The target is ribonuclease P protein component 2 from Candidatus Nanohaloarchaea.

Target sequence: MKRKIPAERKSQRYIKFKIHSNTDHSLSDIVEEFWSAVHSYMGSKDASQAEPWLIANKFSRQNQEGVIRVNRDFEDDLRTSLILIDKVQGEDAFLSTQDVSGTLRKLD

Starting nanobody, numbered sequentially along the chain: QVQLQESGGGLVQPGGSLRLSCAASGDVSSIFMMGWYRQSPGKQRELVATITDDGRTSHVYSVKGRFTISRENAKNAWYLQMNSLKPEDTGVYYCHAQLFDGGSSWGQGTQVTVSS

Co-folded model of the target and the binder:
Amino acid sequence: MKRKIPAERKSQRYIKFKIHSNTDHSLSDIVEEFWSAVHSYMGSKDASQAEPWLIANKFSRQNQEGVIRVNRDFEDDLRTSLILIDKVQGEDAFLSTQDVSGTLRKLD
Amino acid sequence: QVQLQESGGGLVQPGGSLRLSCAASGDVSSIFMMGWYRQSPGKQRELVATITDDGRTSHVYSVKGRFTISRENAKNAWYLQMNSLKPEDTGVYYCHAQLFDGGSSWGQGTQVTVSS
């Protein structure tokens, strides 16, 4: 809403991630570490502009994979922020990122 | 579709407390995560705290130990308890619902002013 450009989705990126841990985690398990990493790397100003977003209905607990939406200009910053995650719920973990898309439908 | 209405803001002295409320209506079961954000004068809107549909909370470092996000079971209401308030906490506080499908909804905001 409020932009002259009708294809507002061109400003978004969808990043597939995988959780690597000895424990199968829910999406809710990573939320605190996700926000902490984003704010530590980007700072509050850039984090607000990036509008990072966990897409809950694209999370697979079986595969430990999910999708994050972020504004286009912050794709690399988001991928870098996720590298800072080294624990989830107090257990050793890390996230890898794969597949980047301008639309949600192109991701598994 | 989810509609959000904040309340509970006001003027308070440093060291004081306020409790903000966020009432939700509409398809409330579609909410994955509720958040509180604030916009201080001259700054961009920033995250303060989140709570997921299964109750996991996250608070930004500057409010840890002072603010607590919570939700009331069976009511469509979320809260931000703010203790030990400081002048730098002054701003407009918004609740924000992130939906399971990636959609979102914002409230209109409630003013919090911490001034001696």

All structures and binding outcomes here are computed predictions, and none has been measured in an experiment.

Round 1 puts serine in place of the binder's Gly102, a CDR3 residue that grazes the target's Trp53 and Ile55. Versus the baseline (the best design so far, here the starting one), this variant is probably a much weaker binder. It has no reliable predicted placement. The loop may need glycine's small size or backbone freedom, so Gly102 stays.

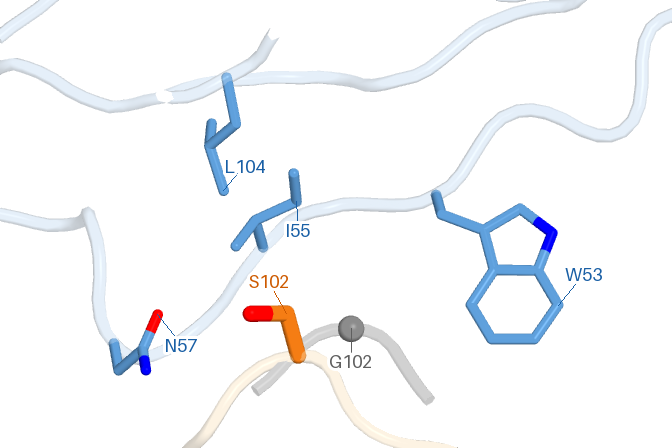
Serine (orange) in place of the binder's Gly102 (gray), with the target's Trp53, Ile55 and Asn57 in blue. In every panel, a dashed line is a polar contact in that particular model; a bond that most other predictions lack is treated as absent in the text.

Round 2 tries histidine in place of Gln98, also in CDR3, which rests against the target's Trp53 and hydrogen-bonds to the backbone of Leu54. Should the binder carry this change, its predicted affinity falls sharply. The complex becomes uncertain, perhaps because a rigid ring cannot put a hydrogen-bonding group where glutamine's amide reaches.

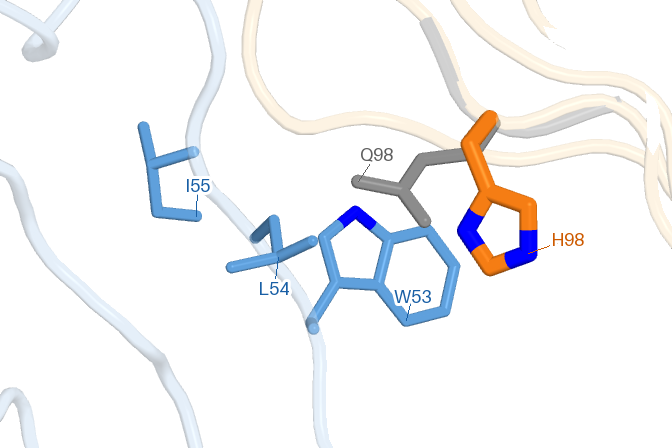
Histidine in place of Gln98, laid onto the baseline's pose beside the target's Trp53, Leu54 and Ile55.

Round 3 moves to CDR2, with alanine in place of Ser58, which lies against Glu32 on a target helix. Relative to the baseline, the change seems to strongly disfavor the predicted complex. Ala58 still touches Glu32, and the binder's Thr50 even gains a hydrogen bond to the target's Trp35. The contacts do not explain the loss, though a hydroxyl may suit this acidic neighbor better than a methyl does.

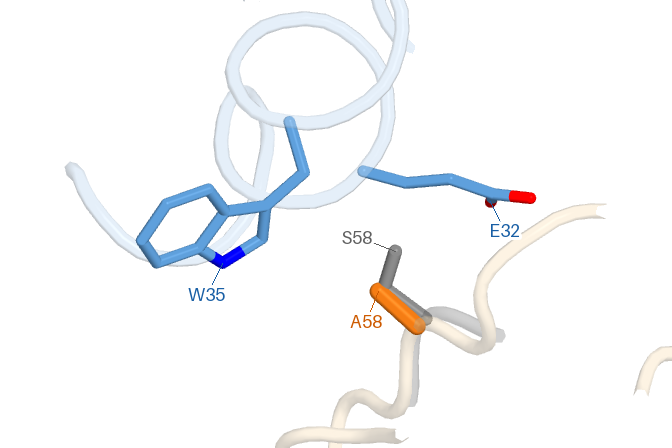
Alanine in place of Ser58, with the target's Glu32 and Trp35.

Round 4 tests methionine in place of Gln98, again at the contact with the target's Trp53 and Leu54. The model says this greatly weakens the interface, and it offers no trustworthy arrangement. Methionine has similar length and flexibility but cannot donate a hydrogen bond, which suggests that reach alone is insufficient.

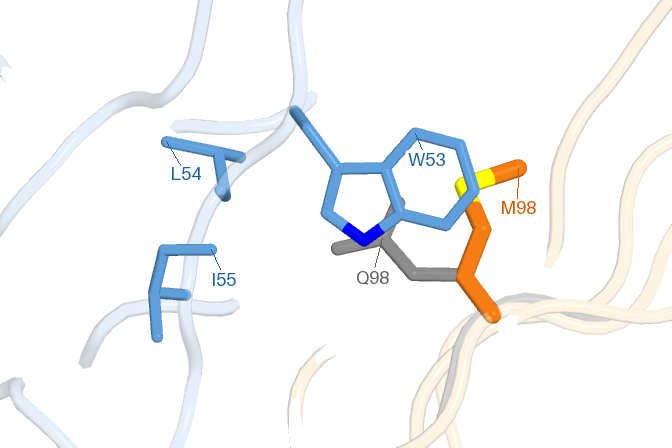
Methionine in place of Gln98, overlaid on the baseline's pose with the target's Trp53, Leu54 and Ile55.

Round 5 puts leucine in place of Gln98, the same neighbor of the target's Trp53 and Leu54. The variant is probably a far weaker binder than the baseline, and its modelled position is doubtful. Leucine could in principle pack against tryptophan, but it offers nothing to a polar backbone. As with histidine and methionine, losing the amide is the likely cost.

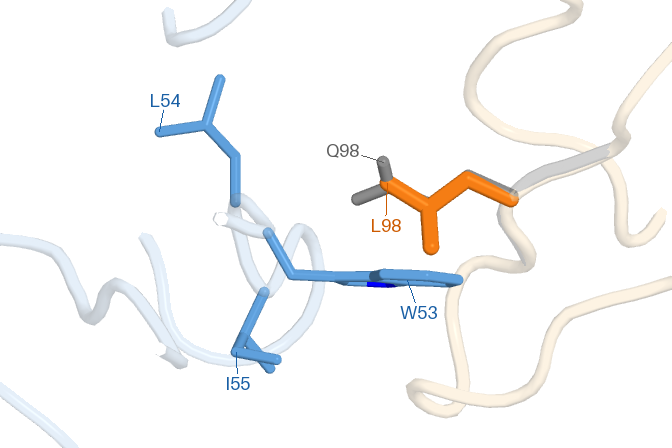
Leucine in place of Gln98, laid onto the baseline's pose near the target's Trp53, Leu54 and Ile55.

Round 6 introduces tyrosine in place of His96, a CDR3 residue that packs against the target's Trp53. With this change, affinity is expected to drop steeply. No dependable binding mode emerges. Both side chains are aromatic, but tyrosine is longer and may not fit the space beside the tryptophan.

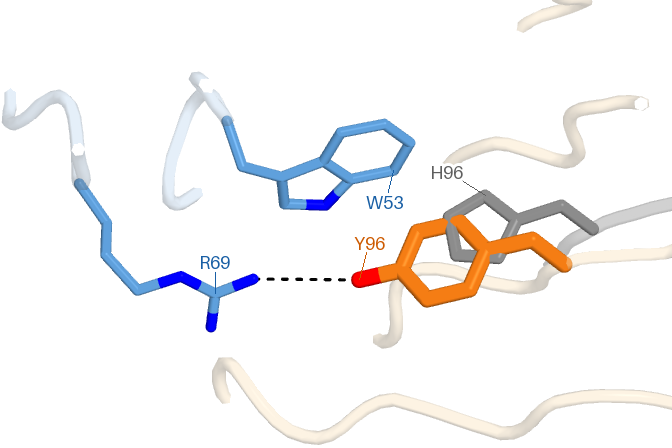
Tyrosine in place of His96, with the target's Trp53 and Arg69.

Round 7 turns to CDR1, with phenylalanine in place of Met33, which touches the target's helical Val31. In the prediction, the change seems to work heavily against complex formation, leaving the nanobody's position unresolved. Methionine can bend around a helix surface, whereas a broad, stiff ring may crowd it.

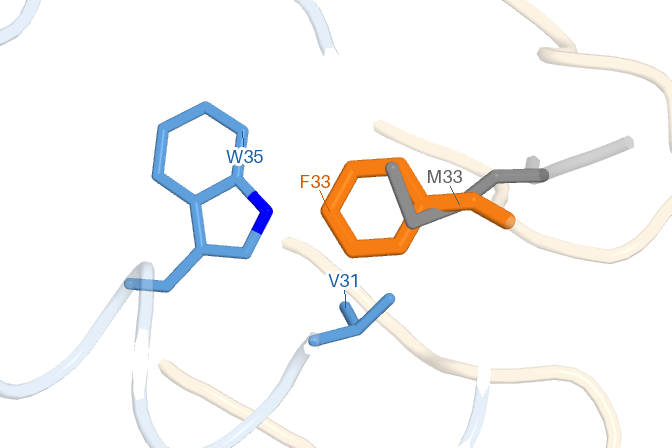
Phenylalanine in place of Met33, with the target's Val31 and Trp35.

Round 8 tries valine in place of Phe32, the CDR1 ring that lies on the target's Leu27 and Ala56. The model indicates a much weaker interface and cannot place the binder with confidence. Valine is also hydrophobic, but it is probably too short to span these nonpolar residues. The baseline is still the starting design.

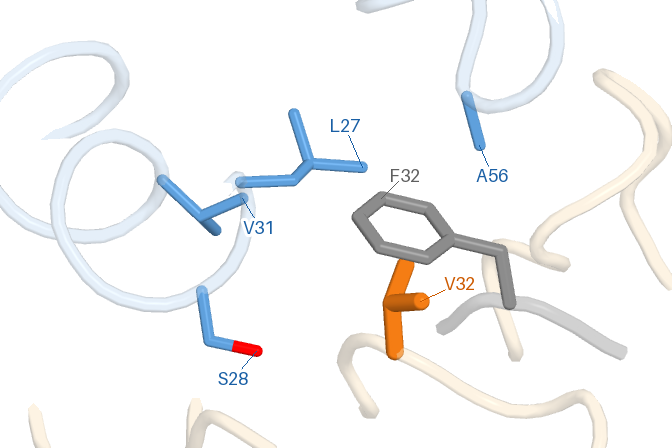
Valine in place of Phe32, with the target's Leu27, Val31 and Ala56.

Round 9 puts valine in place of Gly102, where CDR3 lightly brushes the target's Trp53 and Ile55. Against the baseline, this is probably a far weaker binder, with no credible predicted pose. Polar serine and nonpolar valine fare alike, so the difficulty seems to be having a side chain here at all.

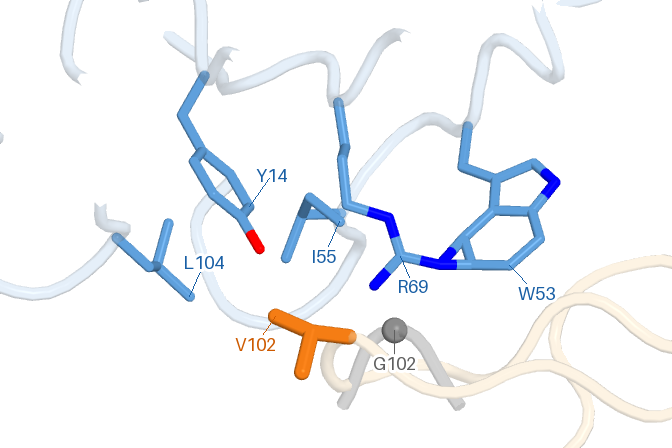
Valine in place of Gly102, with the target's Trp53, Ile55 and Arg69.

Round 10 tests tyrosine in place of Asp54, a CDR2 residue that hydrogen-bonds to the target's Ser28. Should the binder carry it, computed affinity falls a long way. The docking is too uncertain to read new contacts from. A bulky ring may be a poor substitute for a carboxylate at this polar spot.

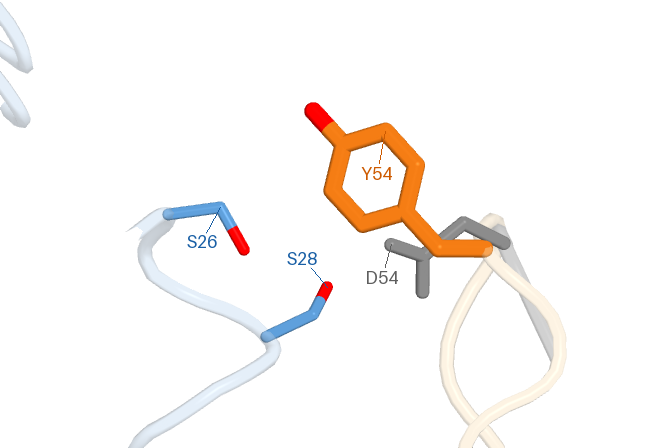
Tyrosine in place of Asp54, overlaid on the baseline's pose with the target's Ser26 and Ser28.

Round 11 brings glutamine in place of Asp101, a CDR3 residue in only glancing contact with the target's Asn57. Relative to the baseline, it seems to make the predicted complex much less favorable, and no settled pose appears. So faint a contact does not explain this, though aspartate might help shape the loop.

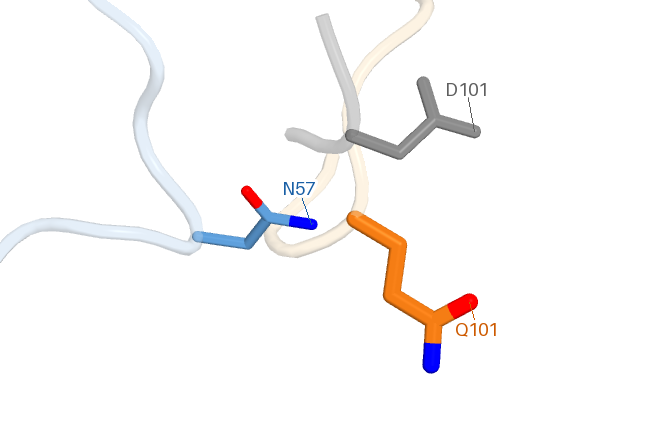
Glutamine in place of Asp101, with the target's Asn57.

Round 12 tries asparagine in place of Thr52, which packs from CDR2 against the target's Ser28 and Val31. According to the model, the interface weakens severely and its geometry becomes unreliable. Threonine's hydroxyl and methyl plausibly match this part-polar, part-nonpolar patch, while asparagine has no methyl to offer the valine.

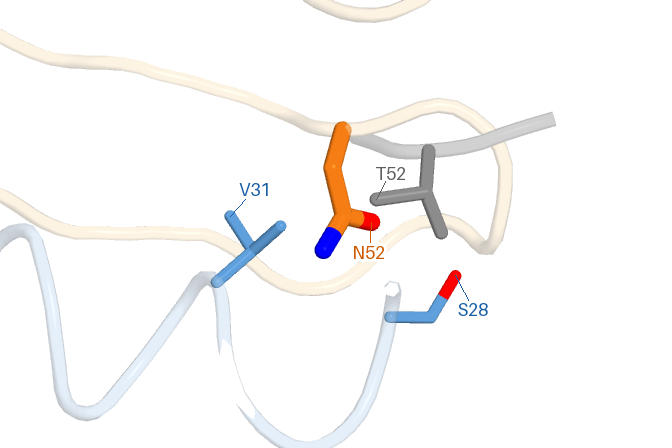
Asparagine in place of Thr52, with the target's Ser28 and Val31.

Round 13 puts glutamine in place of Arg56. This CDR2 arginine touches the target's Ser28, Asp29 and Gln89, forming a salt bridge with Asp29 and a hydrogen bond with Gln89. The variant is predicted to bind far more weakly than the baseline, in no well-defined position. Shorter and uncharged, glutamine cannot make the salt bridge, which probably matters.

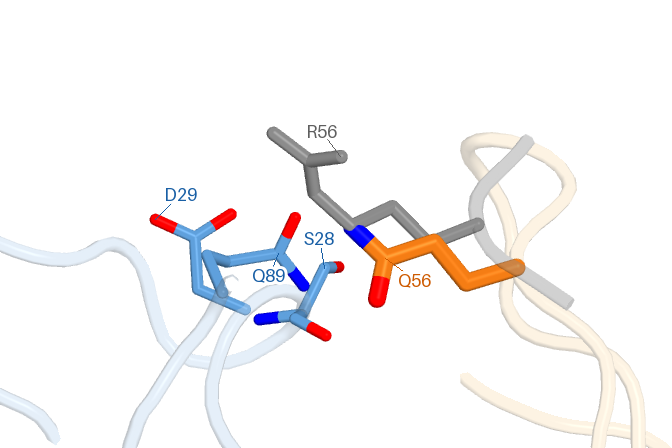
Glutamine in place of Arg56, with the target's Ser28, Asp29 and Gln89.

Round 14 tests leucine in place of Thr50, a CDR2 residue that sits against the target's Trp35. If the binder takes this change, its expected affinity falls markedly. The prediction yields no convincing complex. Leucine is larger and lacks a hydroxyl, so either crowding or lost polarity could be responsible.

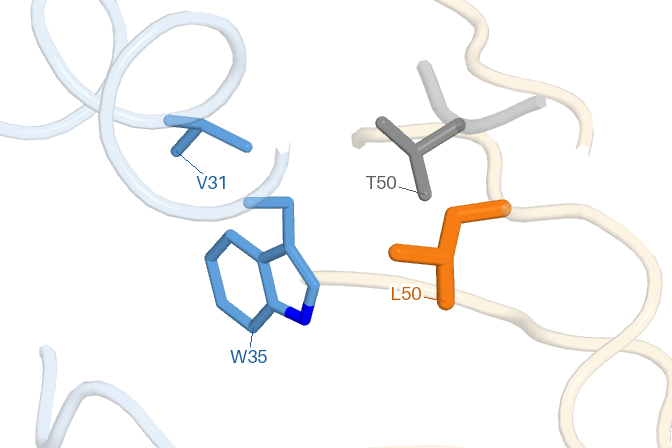
Leucine in place of Thr50, with the target's Val31 and Trp35.

Round 15 tries glutamine in place of Phe100, whose backbone in CDR3 hydrogen-bonds to the backbone of the target's Asn57. Relative to the baseline, the change seems to favor formation of the predicted complex. Gln100 keeps that bond and extends the backbone pairing to Ala56. The ring had no evident packing partner on the target, so a flexible polar side chain may let the loop settle better. This variant becomes the baseline.

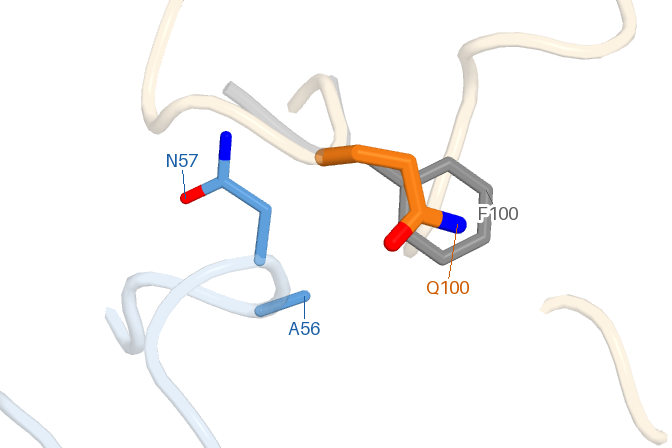
Glutamine in place of Phe100, with the target's Ala56 and Asn57.

Round 16 puts aspartate in place of Arg56, which in the new baseline still touches the target's Ser28, pairs with Asp29 and hydrogen-bonds to Gln89. The model says this weakens the interface greatly, and it finds no firm placement. Reversing the charge removes the salt bridge and probably adds repulsion from Asp29.

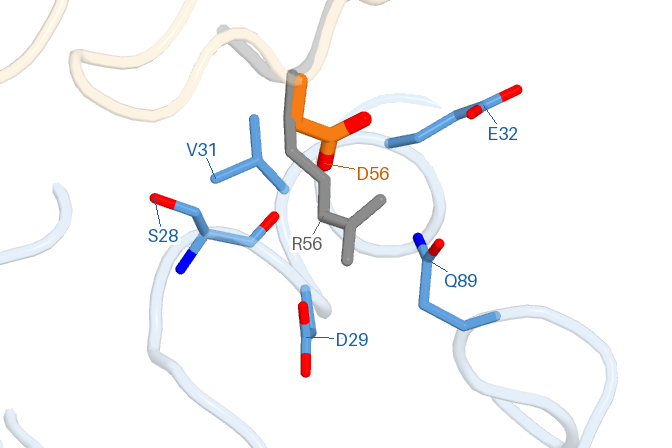
Aspartate in place of Arg56, laid onto the baseline's pose near the target's Asp29, Glu32 and Gln89.

Round 17 tests asparagine in place of Arg56, that same partner of the target's Asp29 and Gln89. Versus the baseline, it is probably a much weaker binder, and the modelled complex is again uncertain. Neutral replacements fare poorly just as the acidic one does, so repulsion cannot be the whole explanation. All lack arginine's positive charge and reach.

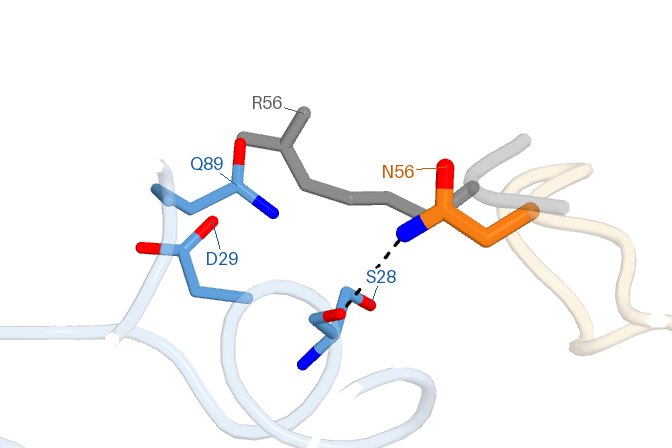
Asparagine in place of Arg56, with the target's Ser28, Asp29 and Gln89.

Round 18 introduces glutamate in place of Asp54, the CDR2 residue hydrogen-bonded to the target's Ser28. Should the binder carry it, predicted affinity rises. Glu54 reaches the target's Ser26 with a hydrogen bond and packs against Ser28, which now bonds to the binder's Asp53. Elsewhere, the binder's Phe32 gains contact with Val31, and its framework Glu46 with Ser44.

Unlike tyrosine, glutamate keeps the carboxylate while adding length. The resulting contacts appear to outweigh its closeness to the like-charged Asp29 of the target. Glu54 joins Gln100 in the baseline.

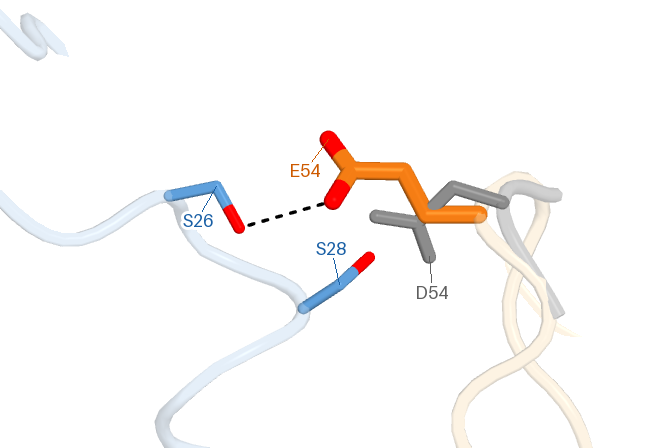
Glutamate in place of Asp54, with the target's Ser26 and Ser28.

Round 19 revisits methionine in place of Gln98, which in this baseline still packs on the target's Trp53 and bonds to the Leu54 backbone. The change seems to strongly disfavor the predicted complex, and no secure pose results. The gains elsewhere apparently do not make up for the missing amide, so Gln98 stays.

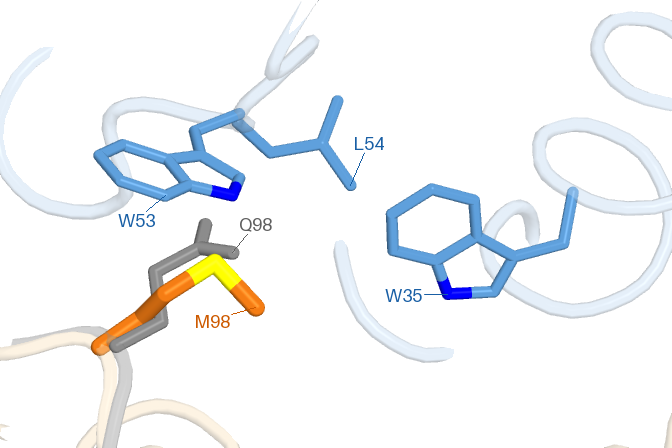
Methionine in place of Gln98, overlaid on the baseline's pose with the target's Trp35, Trp53 and Leu54.

The best design overall comes from round 18 and carries glutamate in place of Asp54 and glutamine in place of Phe100. It is predicted to bind far better than the starting nanobody, with a confidently modelled interface.

Final sequence: QVQLQESGGGLVQPGGSLRLSCAASGDVSSIFMMGWYRQSPGKQRELVATITDEGRTSHVYSVKGRFTISRENAKNAWYLQMNSLKPEDTGVYYCHAQLQDGGSSWGQGTQVTVSS

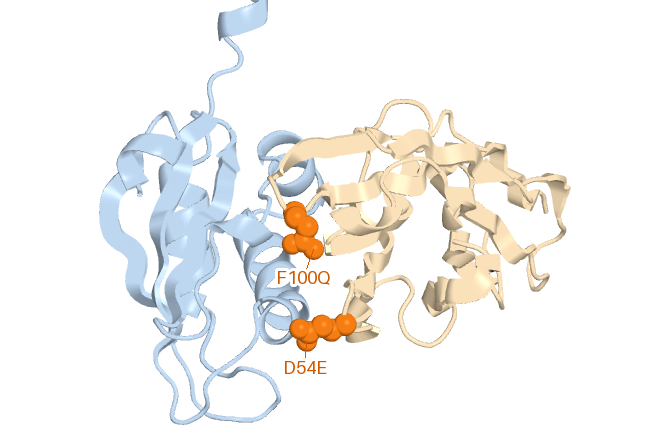
The final complex, with the target pale blue, the binder pale orange and the changed side chains, Glu54 and Gln100, as orange spheres.

Around the target's Ser26, Ser28 and Asp29, the predictions favor a polar, charged CDR2. Binder position 54 does best with glutamate, long enough to reach Ser26, and position 56 with arginine, which pairs with Asp29 and bonds to Gln89. They also favor keeping the small hydroxyl-bearing Thr50, Thr52 and Ser58 against the target's Trp35, Val31 and Glu32, respectively. In CDR1, the preference is for Phe32's large ring over the target's Leu27, Val31, Leu54 and Ala56, and for flexible Met33 against Val31 and Trp35. The binder's framework residues 44 to 47 add contacts, but no round tests them.

Along the target's stretch from Trp53 to Asn57, the predictions favor close fit and backbone hydrogen bonds from CDR3. That means His96 beside Trp53, the Gln98 amide bonded to Leu54, and glutamine at position 100, where the main chain pairs with Ala56 and Asn57. Asp101 and Gly102 are best retained despite their faint initial contacts, and the glycine's backbone bonds to the target's Arg69 in the final model.

The predictions argue against extra bulk at binder positions 33, 50, 96 and 102, a small side chain at 32 and tyrosine at 54. They likewise discourage giving up the positive charge at 56, the hydroxyl at 58 or the amide at 98.